The starting design is a 70-residue minibinder directed at a glyoxalase from Bacteroidota, whose sequence here may cover just one domain.

Target: MSTVKIPNGHQAVMPYLMLDKAVRFQDFVTQVLDGEVVSTHFQEDEPTLIKHAEVRIGESTIMFCDSRGEWPAQPANLFVYVENADETYAKALESGATSMMEPADQDYGRSCGVTDPCGNVWWITSVI

Starting design: GEEEERVGGKIMRYRVRILRRFRKGKETRFHVISPEVRSYYTARAVEERWKELYADVPPNDVRIEIERLN

Computed backbone of the complex, before any changes:
């Protein structure tokens, strides 16, 4: 059985987000989702723009950068498991997100939805 | 490249930091740090741009500051 070689901390499928205002994404993930910054590299010719950055949530890594030139921002829908969906929802609103769906009990867990400052939709679930 | 600022024979080094404040019992936390830049002019440009990106955040909830490193 052959196995794809994957660097430590990466996964076979990884989100790679091109975002407007990417520093806001890094801020949001670290404040709201207990994300850890793995690396942040800025453009040489424009130090306000992120060329490539990575954040880790649990065992998952997200790659992201500022959109630039002919690569427009393309926000995502992301599903994330957390310890307490109600607490994460409140933190998200305090950190500049807007509500998509208030916390409610679902068959798959307690779930809510928010739109972060970059326009990504986060579907946040805690399994009870 | 970036223009260099020299004082007393040293290349000056700066960075810009984004600090978030939470109301009611939360400490200020540093969340984003720019690369080191070699002039105050460049640091001010980064600061100004990041202030634009946080324009919708109440002023008491975010602070963007230039830090001189040497």
């Amino acid at each position: 059985m052959s196995t794809v070689k994957i660097p430590n901390g990466h996964q076979a499928v990884m989100p790679y987000l091109m975002l407007d205002k990417a520093v806001r994404f890094q801020d949001f993930v670290t404040q709201v989702l207990d994300g850890e910054v793995v690396s942040t590299h800025f453009q040489e010719d424009e130090p306000t723009l992120i060329k490539h950055a990575e954040v880790r949530i649990g065992e998952s890594t997200i790659m992201f950068c500022d959109s630039r030139g002919e690569w427009p921002a393309q926000p995502a829908n992301l599903f994330v498991y957390v310890e307490n969906a109600d607490e994460t929802y409140a933190k998200a609103l305090e950190s500049g997100a807007t509500s998509m769906m208030e916390p409610a009990d679902q068959d798959y867990g307690r779930s809510c939805g928010v739109t972060d400052p970059c326009g990504n939709v986060w579907w946040i679930t805690s399994v009870i | 490249g970036e223009e260099e600022e020299r004082v007393g024979g040293k290349i000056m080094r700066y960075r810009v930091r984004i600090l978030r404040r939470f109301r009611k019992g939360k400490e200020t936390r540093f969340h984003v740090i720019s690369p080191e830049v070699r002039s105050y002019y460049t640091a001010r440009a980064v600061e100004e741009r990041w202030k634009e990106l946080y324009a919708d955040v109440p002023p008491n909830d975010v602070r963007i500051e230039i830090e001189r490193l040497n």

The binder meets the target mainly through two strands and a helix. On the first strand, Arg20 forms a salt bridge with target Asp27. On the second, His31 hydrogen-bonds to target Thr30 and Gln31, while Val32 and Pro35 rest against target Val23 and Phe42, respectively. Along the helix, Val46 meets target Pro47 and Thr48, Trp50 covers target Val23 and Phe42, and Tyr54 hydrogen-bonds to target Asp27. Just beyond it, Asp56 pairs with target Arg24.

All structures are computational predictions, and each outcome is calculated from the modelled interface rather than measured. Every mutant is built on and compared with the running best, initially the starting design. Residues belong to the binder unless marked as the target's.

## Mutant 1

Arg20Tyr/Pro35Trp/Tyr54Gln makes the modelled interaction much weaker. It removes the side chains that gave target Asp27 a salt bridge and a hydrogen bond, and puts a bulky indole where proline met target Phe42. The mutant cannot be placed reliably, so its new contacts are unknown.

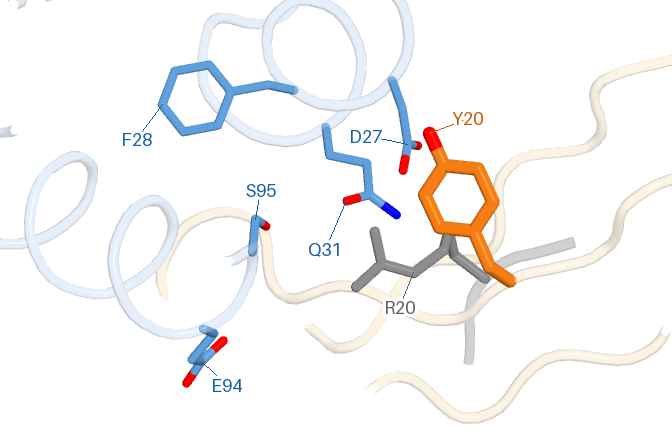
Arg20Tyr, overlaid on the earlier pose near target Asp27 and Gln31, with the old side chain gray, the new one orange and target residues blue. Each close-up shows one of several predicted models, with close polar atoms joined by dashes; only those that persist from model to model count as bonds in the text.

## Mutant 2

With Ile18Thr/Arg49Pro/Leu53Met, the predicted interaction weakens. Previously, Ile18 grazed target Val23, Arg49 lay against target Thr48, and Leu53 against target Lys21. No dependable pose emerges, but proline lacks a backbone amide hydrogen and may disrupt the binder's helix.

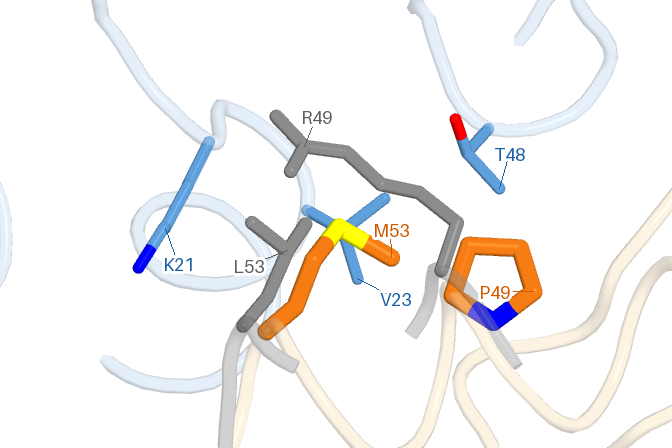
Leu53Met and Arg49Pro beside target Lys21, Val23 and Thr48.

## Mutant 3

Pro35Val/Tyr54Ile gives a weaker modelled interaction, and its placement is uncertain. Pro35 touched target Phe42, while Tyr54 lay along target Arg24 and reached target Asp27. The shorter, branched isoleucine may cover that surface less well than a ring.

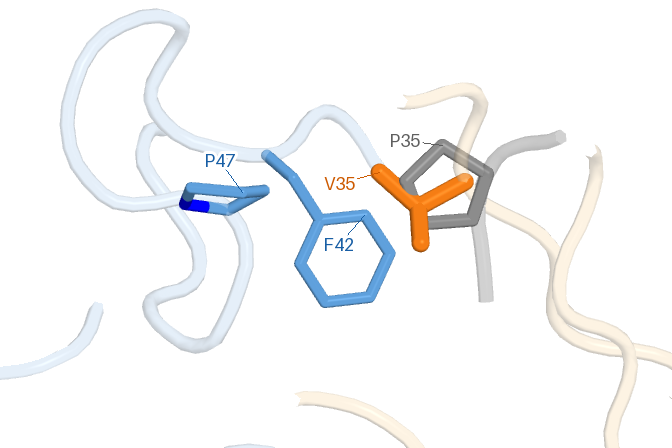
Pro35Val with target Phe42 and Pro47.

## Mutant 4

The computed interaction gets weaker with Arg20Gln/Asp56Asn. Neutral amides replace the charged partners of target Asp27 and Arg24. Giving up both salt bridges is a plausible cause, though there is no trustworthy pose to confirm it.

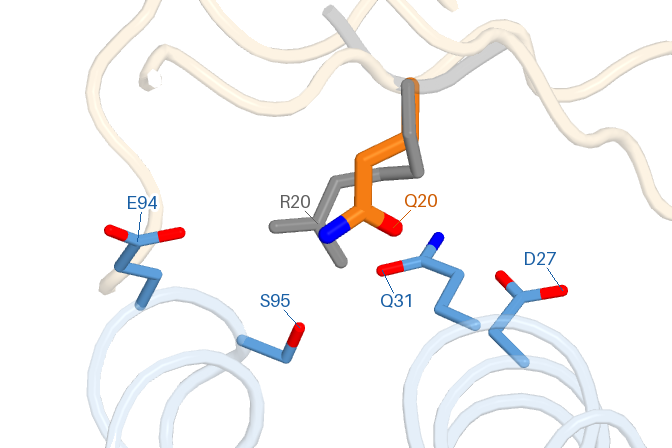
Arg20Gln near target Asp27, Gln31, Glu94 and Ser95.

## Mutant 5

Trp50Phe/Tyr54Phe strengthens the modelled interaction and becomes the running best. Phe50 keeps the contact with target Phe42 and trades target Val23 for Thr48. Phe54 loses the hydrogen bond to target Asp27 but lies across target Val23, Arg24 and Asp27. The smaller, nonpolar rings seem to share this surface better, although their contributions cannot be separated.

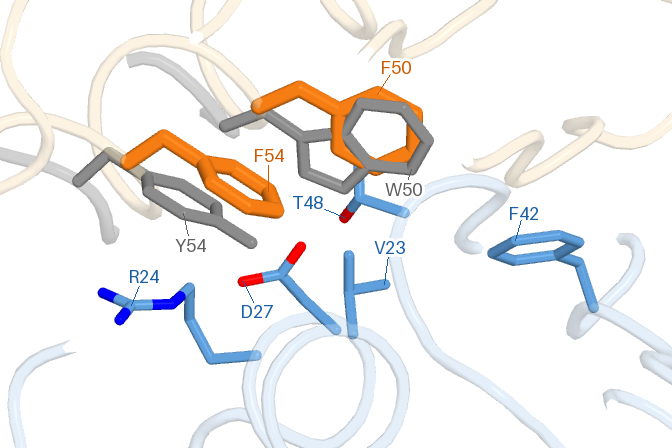
Tyr54Phe and Trp50Phe against target Val23, Arg24, Asp27, Phe42 and Thr48.

## Mutant 6

After Val37Met/Val46Leu, the predicted interaction is far weaker. Both valines touched target Pro47. Met37 finds no stable partner, and Leu46 retains only target Thr48. Phe50 also loses target Thr48, and Phe54 loses target Val23, suggesting that the longer side chains unsettle the seating of the helix.

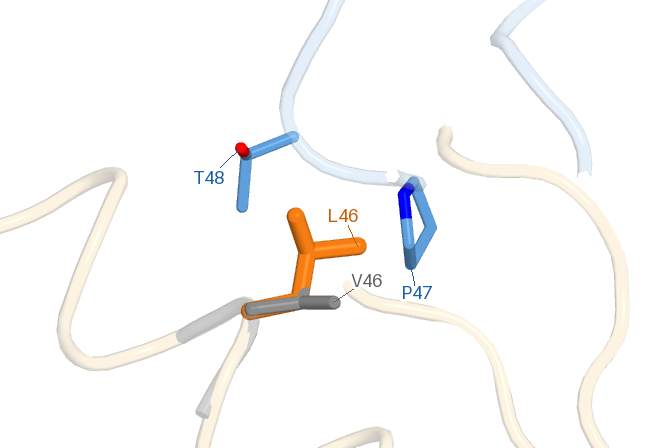
Val46Leu next to target Pro47 and Thr48.

## Mutant 7

Val32Tyr/Phe54Trp weakens the computed interaction. Both positions keep their partners, while Tyr32 adds target Gln26 and Trp54 donates a hydrogen bond to target Asp27. Arg20, however, stops packing against that aspartate. These contacts do not clearly explain the decline.

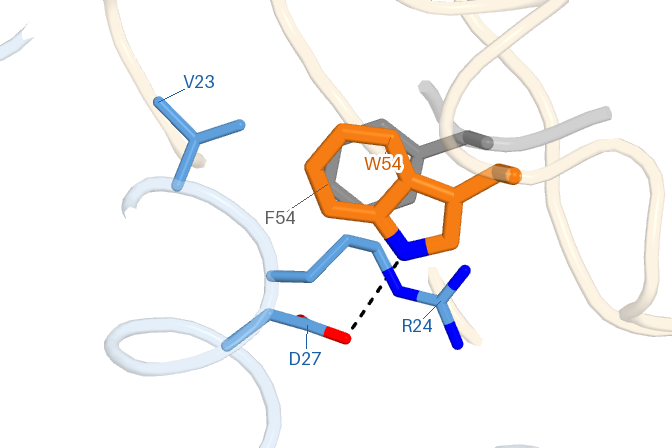
Phe54Trp with target Val23, Arg24 and Asp27.

## Mutant 8

The modelled interaction grows stronger with Arg20Thr/His31Lys/Pro35Thr, and all three substitutions are carried forward. Thr20 replaces the salt bridge with hydrogen bonds to target Asp27 and Gln31. Thr35 preserves proline's packing against target Phe42 and Pro47 and adds a hydrogen bond to the latter's backbone. Lys31, like the histidine in the preceding design, makes only glancing contact.

Elsewhere, Ile18 and Ile33 settle onto target Val23, while Leu53 loses its backbone hydrogen bond to target Arg24. Threonine's ability to pack and hydrogen-bond at short range may underlie the gain.

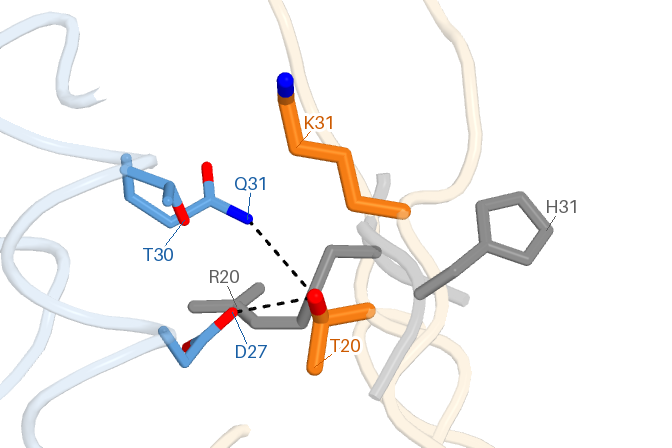
Arg20Thr and His31Lys near target Asp27, Thr30 and Gln31.

## Mutant 9

Arg21Lys/Phe50Ile/Leu53Gly sharply weakens the predicted interaction and leaves the pose unresolved. Arg21 bonded to target Gln31 through its backbone, which lysine could also do. The likelier cost lies in the helix, where Phe50 covered target Val23 and Thr48, and Leu53 met target Lys21. Isoleucine offers less surface, and glycine has no side chain and tends to destabilize helices.

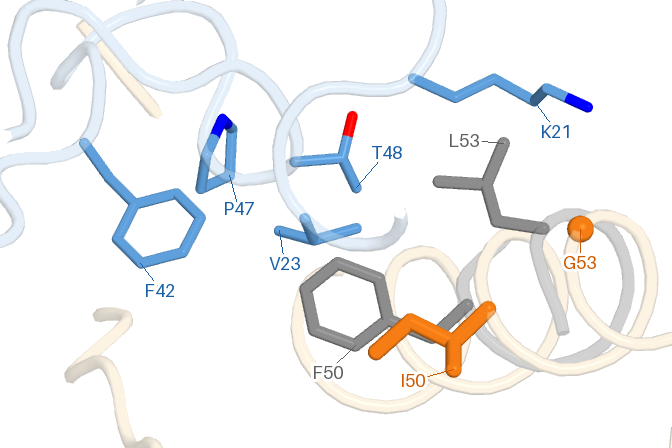
Phe50Ile and Leu53Gly, superimposed on the earlier pose, with target Lys21, Val23, Phe42 and Thr48.

## Mutant 10

Thr20Arg/Ser34Trp/Thr35Val leaves the modelled interaction essentially unchanged and is not kept. Arg20 restores the salt bridge to target Asp27 in place of threonine's hydrogen bonds. Val35 packs like threonine but drops the bond to target Pro47, and Trp34 only skims target Phe42, as serine did. Other changes may cancel out, with Phe50 regaining target Phe42 while Ile18 leaves target Val23.

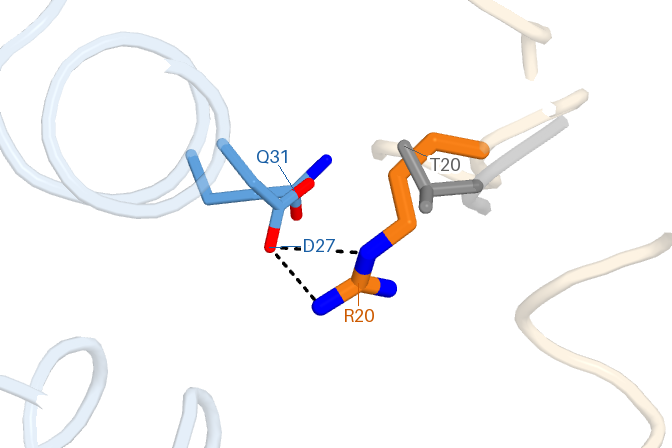
Thr20Arg beside target Asp27 and Gln31.

## Mutant 11

Lys24Thr/Ile33Tyr/Val37Gly produces a much weaker computed interaction, without a credible pose. Lys24 had no lasting contact, whereas Ile33 sat among target Val23, Gln26 and Phe42, and binder Val37 touched target Pro47. Tyrosine may crowd the first site, while glycine may empty the second and loosen the strand.

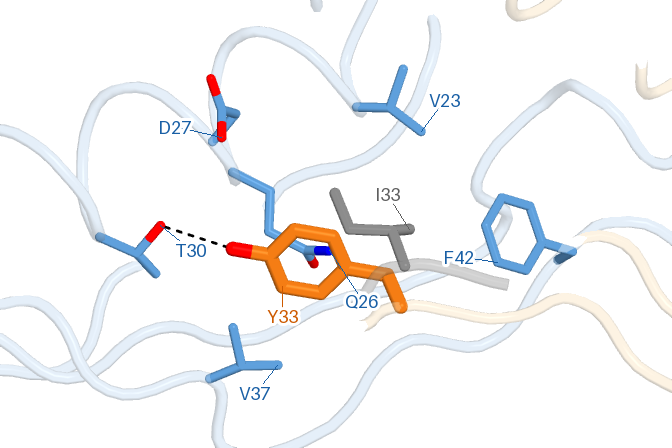
Ile33Tyr among target Val23, Gln26, Thr30 and Phe42.

## Mutant 12

With Gly1His/Phe22Ser/Val37Tyr, the modelled interaction weakens greatly. His1 has no consistent partner, and Ser22 retains little of phenylalanine's contact with target Gln31. Tyr37 stays against target Pro47 and bonds to its backbone, but the binder shifts, breaking the hydrogen bonds from Thr35 to target Pro47 and from Arg21 to target Gln31. New contacts, including Arg23 against target Glu94, apparently fail to compensate.

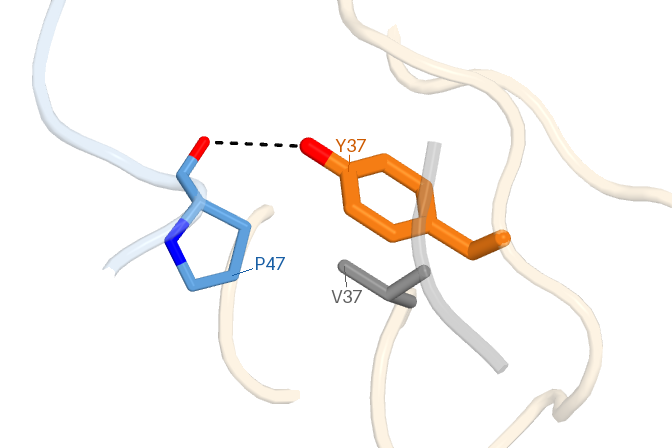
Val37Tyr next to target Pro47.

## Mutant 13

Lys24Pro/Arg38Lys/Val46Ala makes the predicted interaction far weaker. Of the replaced residues, only Val46 steadily engaged the target, at its Pro47 and Thr48. Alanine may be too small there, and proline may distort the binder's loop, but the pose is too uncertain to tell.

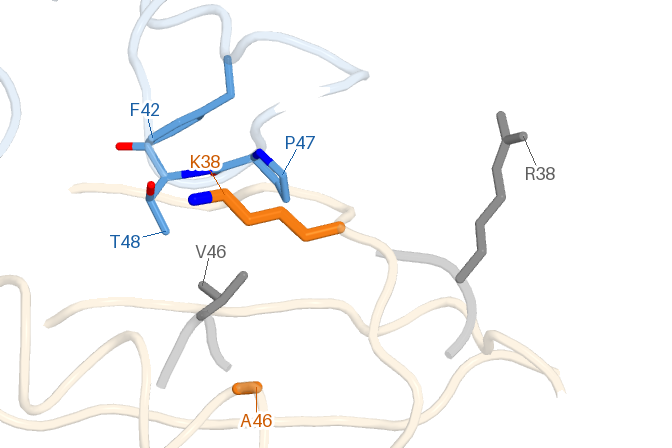
Val46Ala and Arg38Lys, overlaid on the earlier pose, with target Phe42, Pro47 and Thr48.

## Mutant 14

For Thr35Tyr/Arg49His/Asp56Thr, the computed interaction is much weaker, and no reliable placement is found. Thr35 fitted against target Phe42 and Pro47, Arg49 leaned on target Thr48, and Asp56 paired with target Arg24. The lost charge may matter, as may bulk at position 35, where tryptophan also accompanied a large decline.

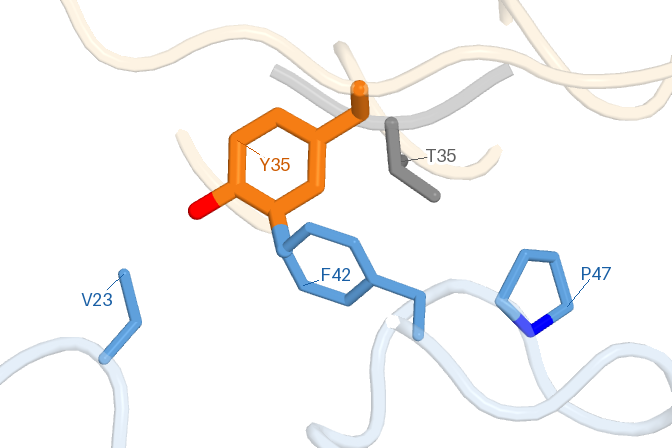
Thr35Tyr near target Val23, Phe42 and Pro47.

## Mutant 15

Arg21Tyr/Arg23Met/Leu53Glu greatly weakens the modelled interaction. Arg21's backbone bonded to target Gln31, which Arg23 brushed, and Leu53 rested on target Lys21. Glutamate might pair with that lysine, but it sacrifices leucine's nonpolar surface. With the binder's position unresolved, the cause stays open.

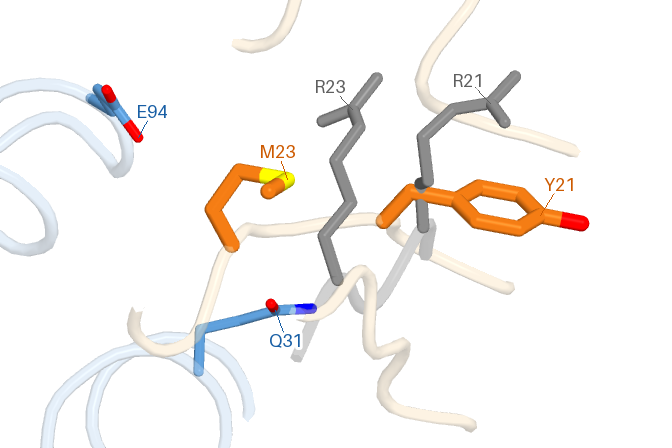
Arg21Tyr and Arg23Met, placed on the earlier pose, with target Gln31 and Glu94.

## Mutant 16

The predicted interaction becomes weaker with Lys24Asn/Ile33Pro/Ser34Phe. Pro33 keeps target Gln26 but loses isoleucine's hydrophobic partners, target Val23 and Phe42. Position 24 remains disengaged, and position 34 still only grazes target Phe42. The binder shifts, possibly because proline disturbs its second strand.

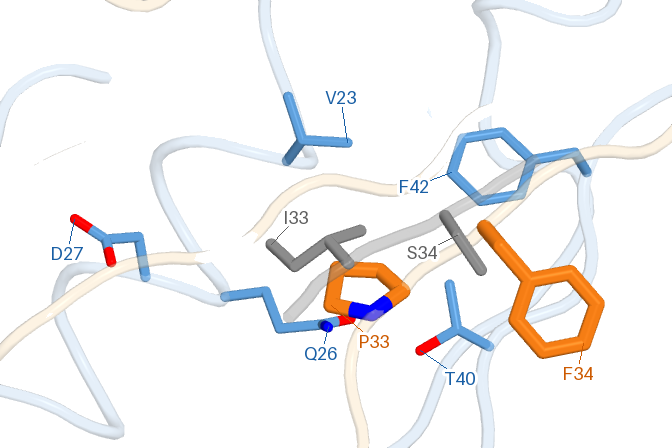
Ile33Pro and Ser34Phe with target Val23, Gln26, Thr40 and Phe42.

## Mutant 17

Glu2Leu/Thr20Tyr/Phe22Leu yields a stronger modelled interaction and is adopted. Glu2 hardly reached target Asp45, whereas Leu2 lies against target Asp45 and Pro47, plausibly easing charge repulsion while adding nonpolar contact. Tyr20 gives up threonine's hydrogen bonds, stretches across target Gln26 and Asp27, and bonds to that glutamine and to the backbone of target Val23.

Leu22 loses the packing against target Gln31 and merely brushes target Thr30, but Arg23 now hydrogen-bonds to target Gln31. Lys31 gains target Val37, and Ile33 exchanges target Val23 and Gln26 for Thr40. Tyr20 also appeared in mutant 1, so its value probably depends on the residues around it.

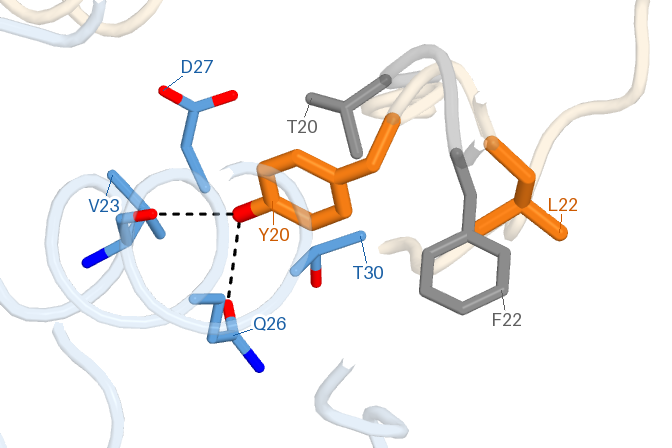
Thr20Tyr and Phe22Leu, with the old binder overlaid on the new pose, near target Val23, Gln26, Asp27 and Thr30.

## The resulting design

Mutant 17 is the best design overall, with a confidently modelled interface and a predicted interaction far stronger than at the start. Relative to the starting design, it carries Glu2Leu/Arg20Tyr/Phe22Leu/His31Lys/Pro35Thr/Trp50Phe/Tyr54Phe.

Final design: GLEEERVGGKIMRYRVRILYRLRKGKETRFKVISTEVRSYYTARAVEERFKELFADVPPNDVRIEIERLN

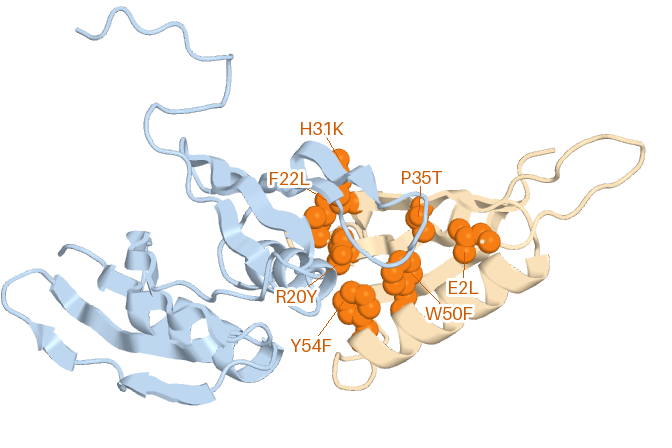
The whole final complex, with the target pale blue, the binder pale orange and side chains that differ from the start as orange spheres.

## What the target wants from a binder

Around target Phe42, Pro47 and Thr48, the predictions favor compact, branched side chains: Ile33, Thr35, Val37 and Val46, with the threonine also bonding to the target's backbone and Leu2 extending the patch. On the binder's helix, they favor phenylalanine at position 50, against target Phe42 and Thr48, and at position 54, across target Val23, Arg24 and Asp27. Alongside these, the best design retains nonpolar Leu53 against target Lys21 and acidic Asp56 opposite target Arg24.

Along the target's helix, the models favor hydrogen-bonding partners. Position 20 accommodates arginine, threonine or tyrosine in suitable surroundings, each combining packing with a polar bond, and tyrosine appears in the best design. Arg23 and the backbone of Arg21 engage target Gln31.

Because the substitutions came in groups, the cautions are inferences. The predictions disfavor proline or glycine in place of contact residues at positions 33, 37, 49 and 53, large aromatics at 33 and 35, departures from valine at 37 and 46, and loss of the charge at 56. They also suggest that an extra hydrogen bond, as from Trp54 or Tyr37, is not enough when established contacts are lost elsewhere.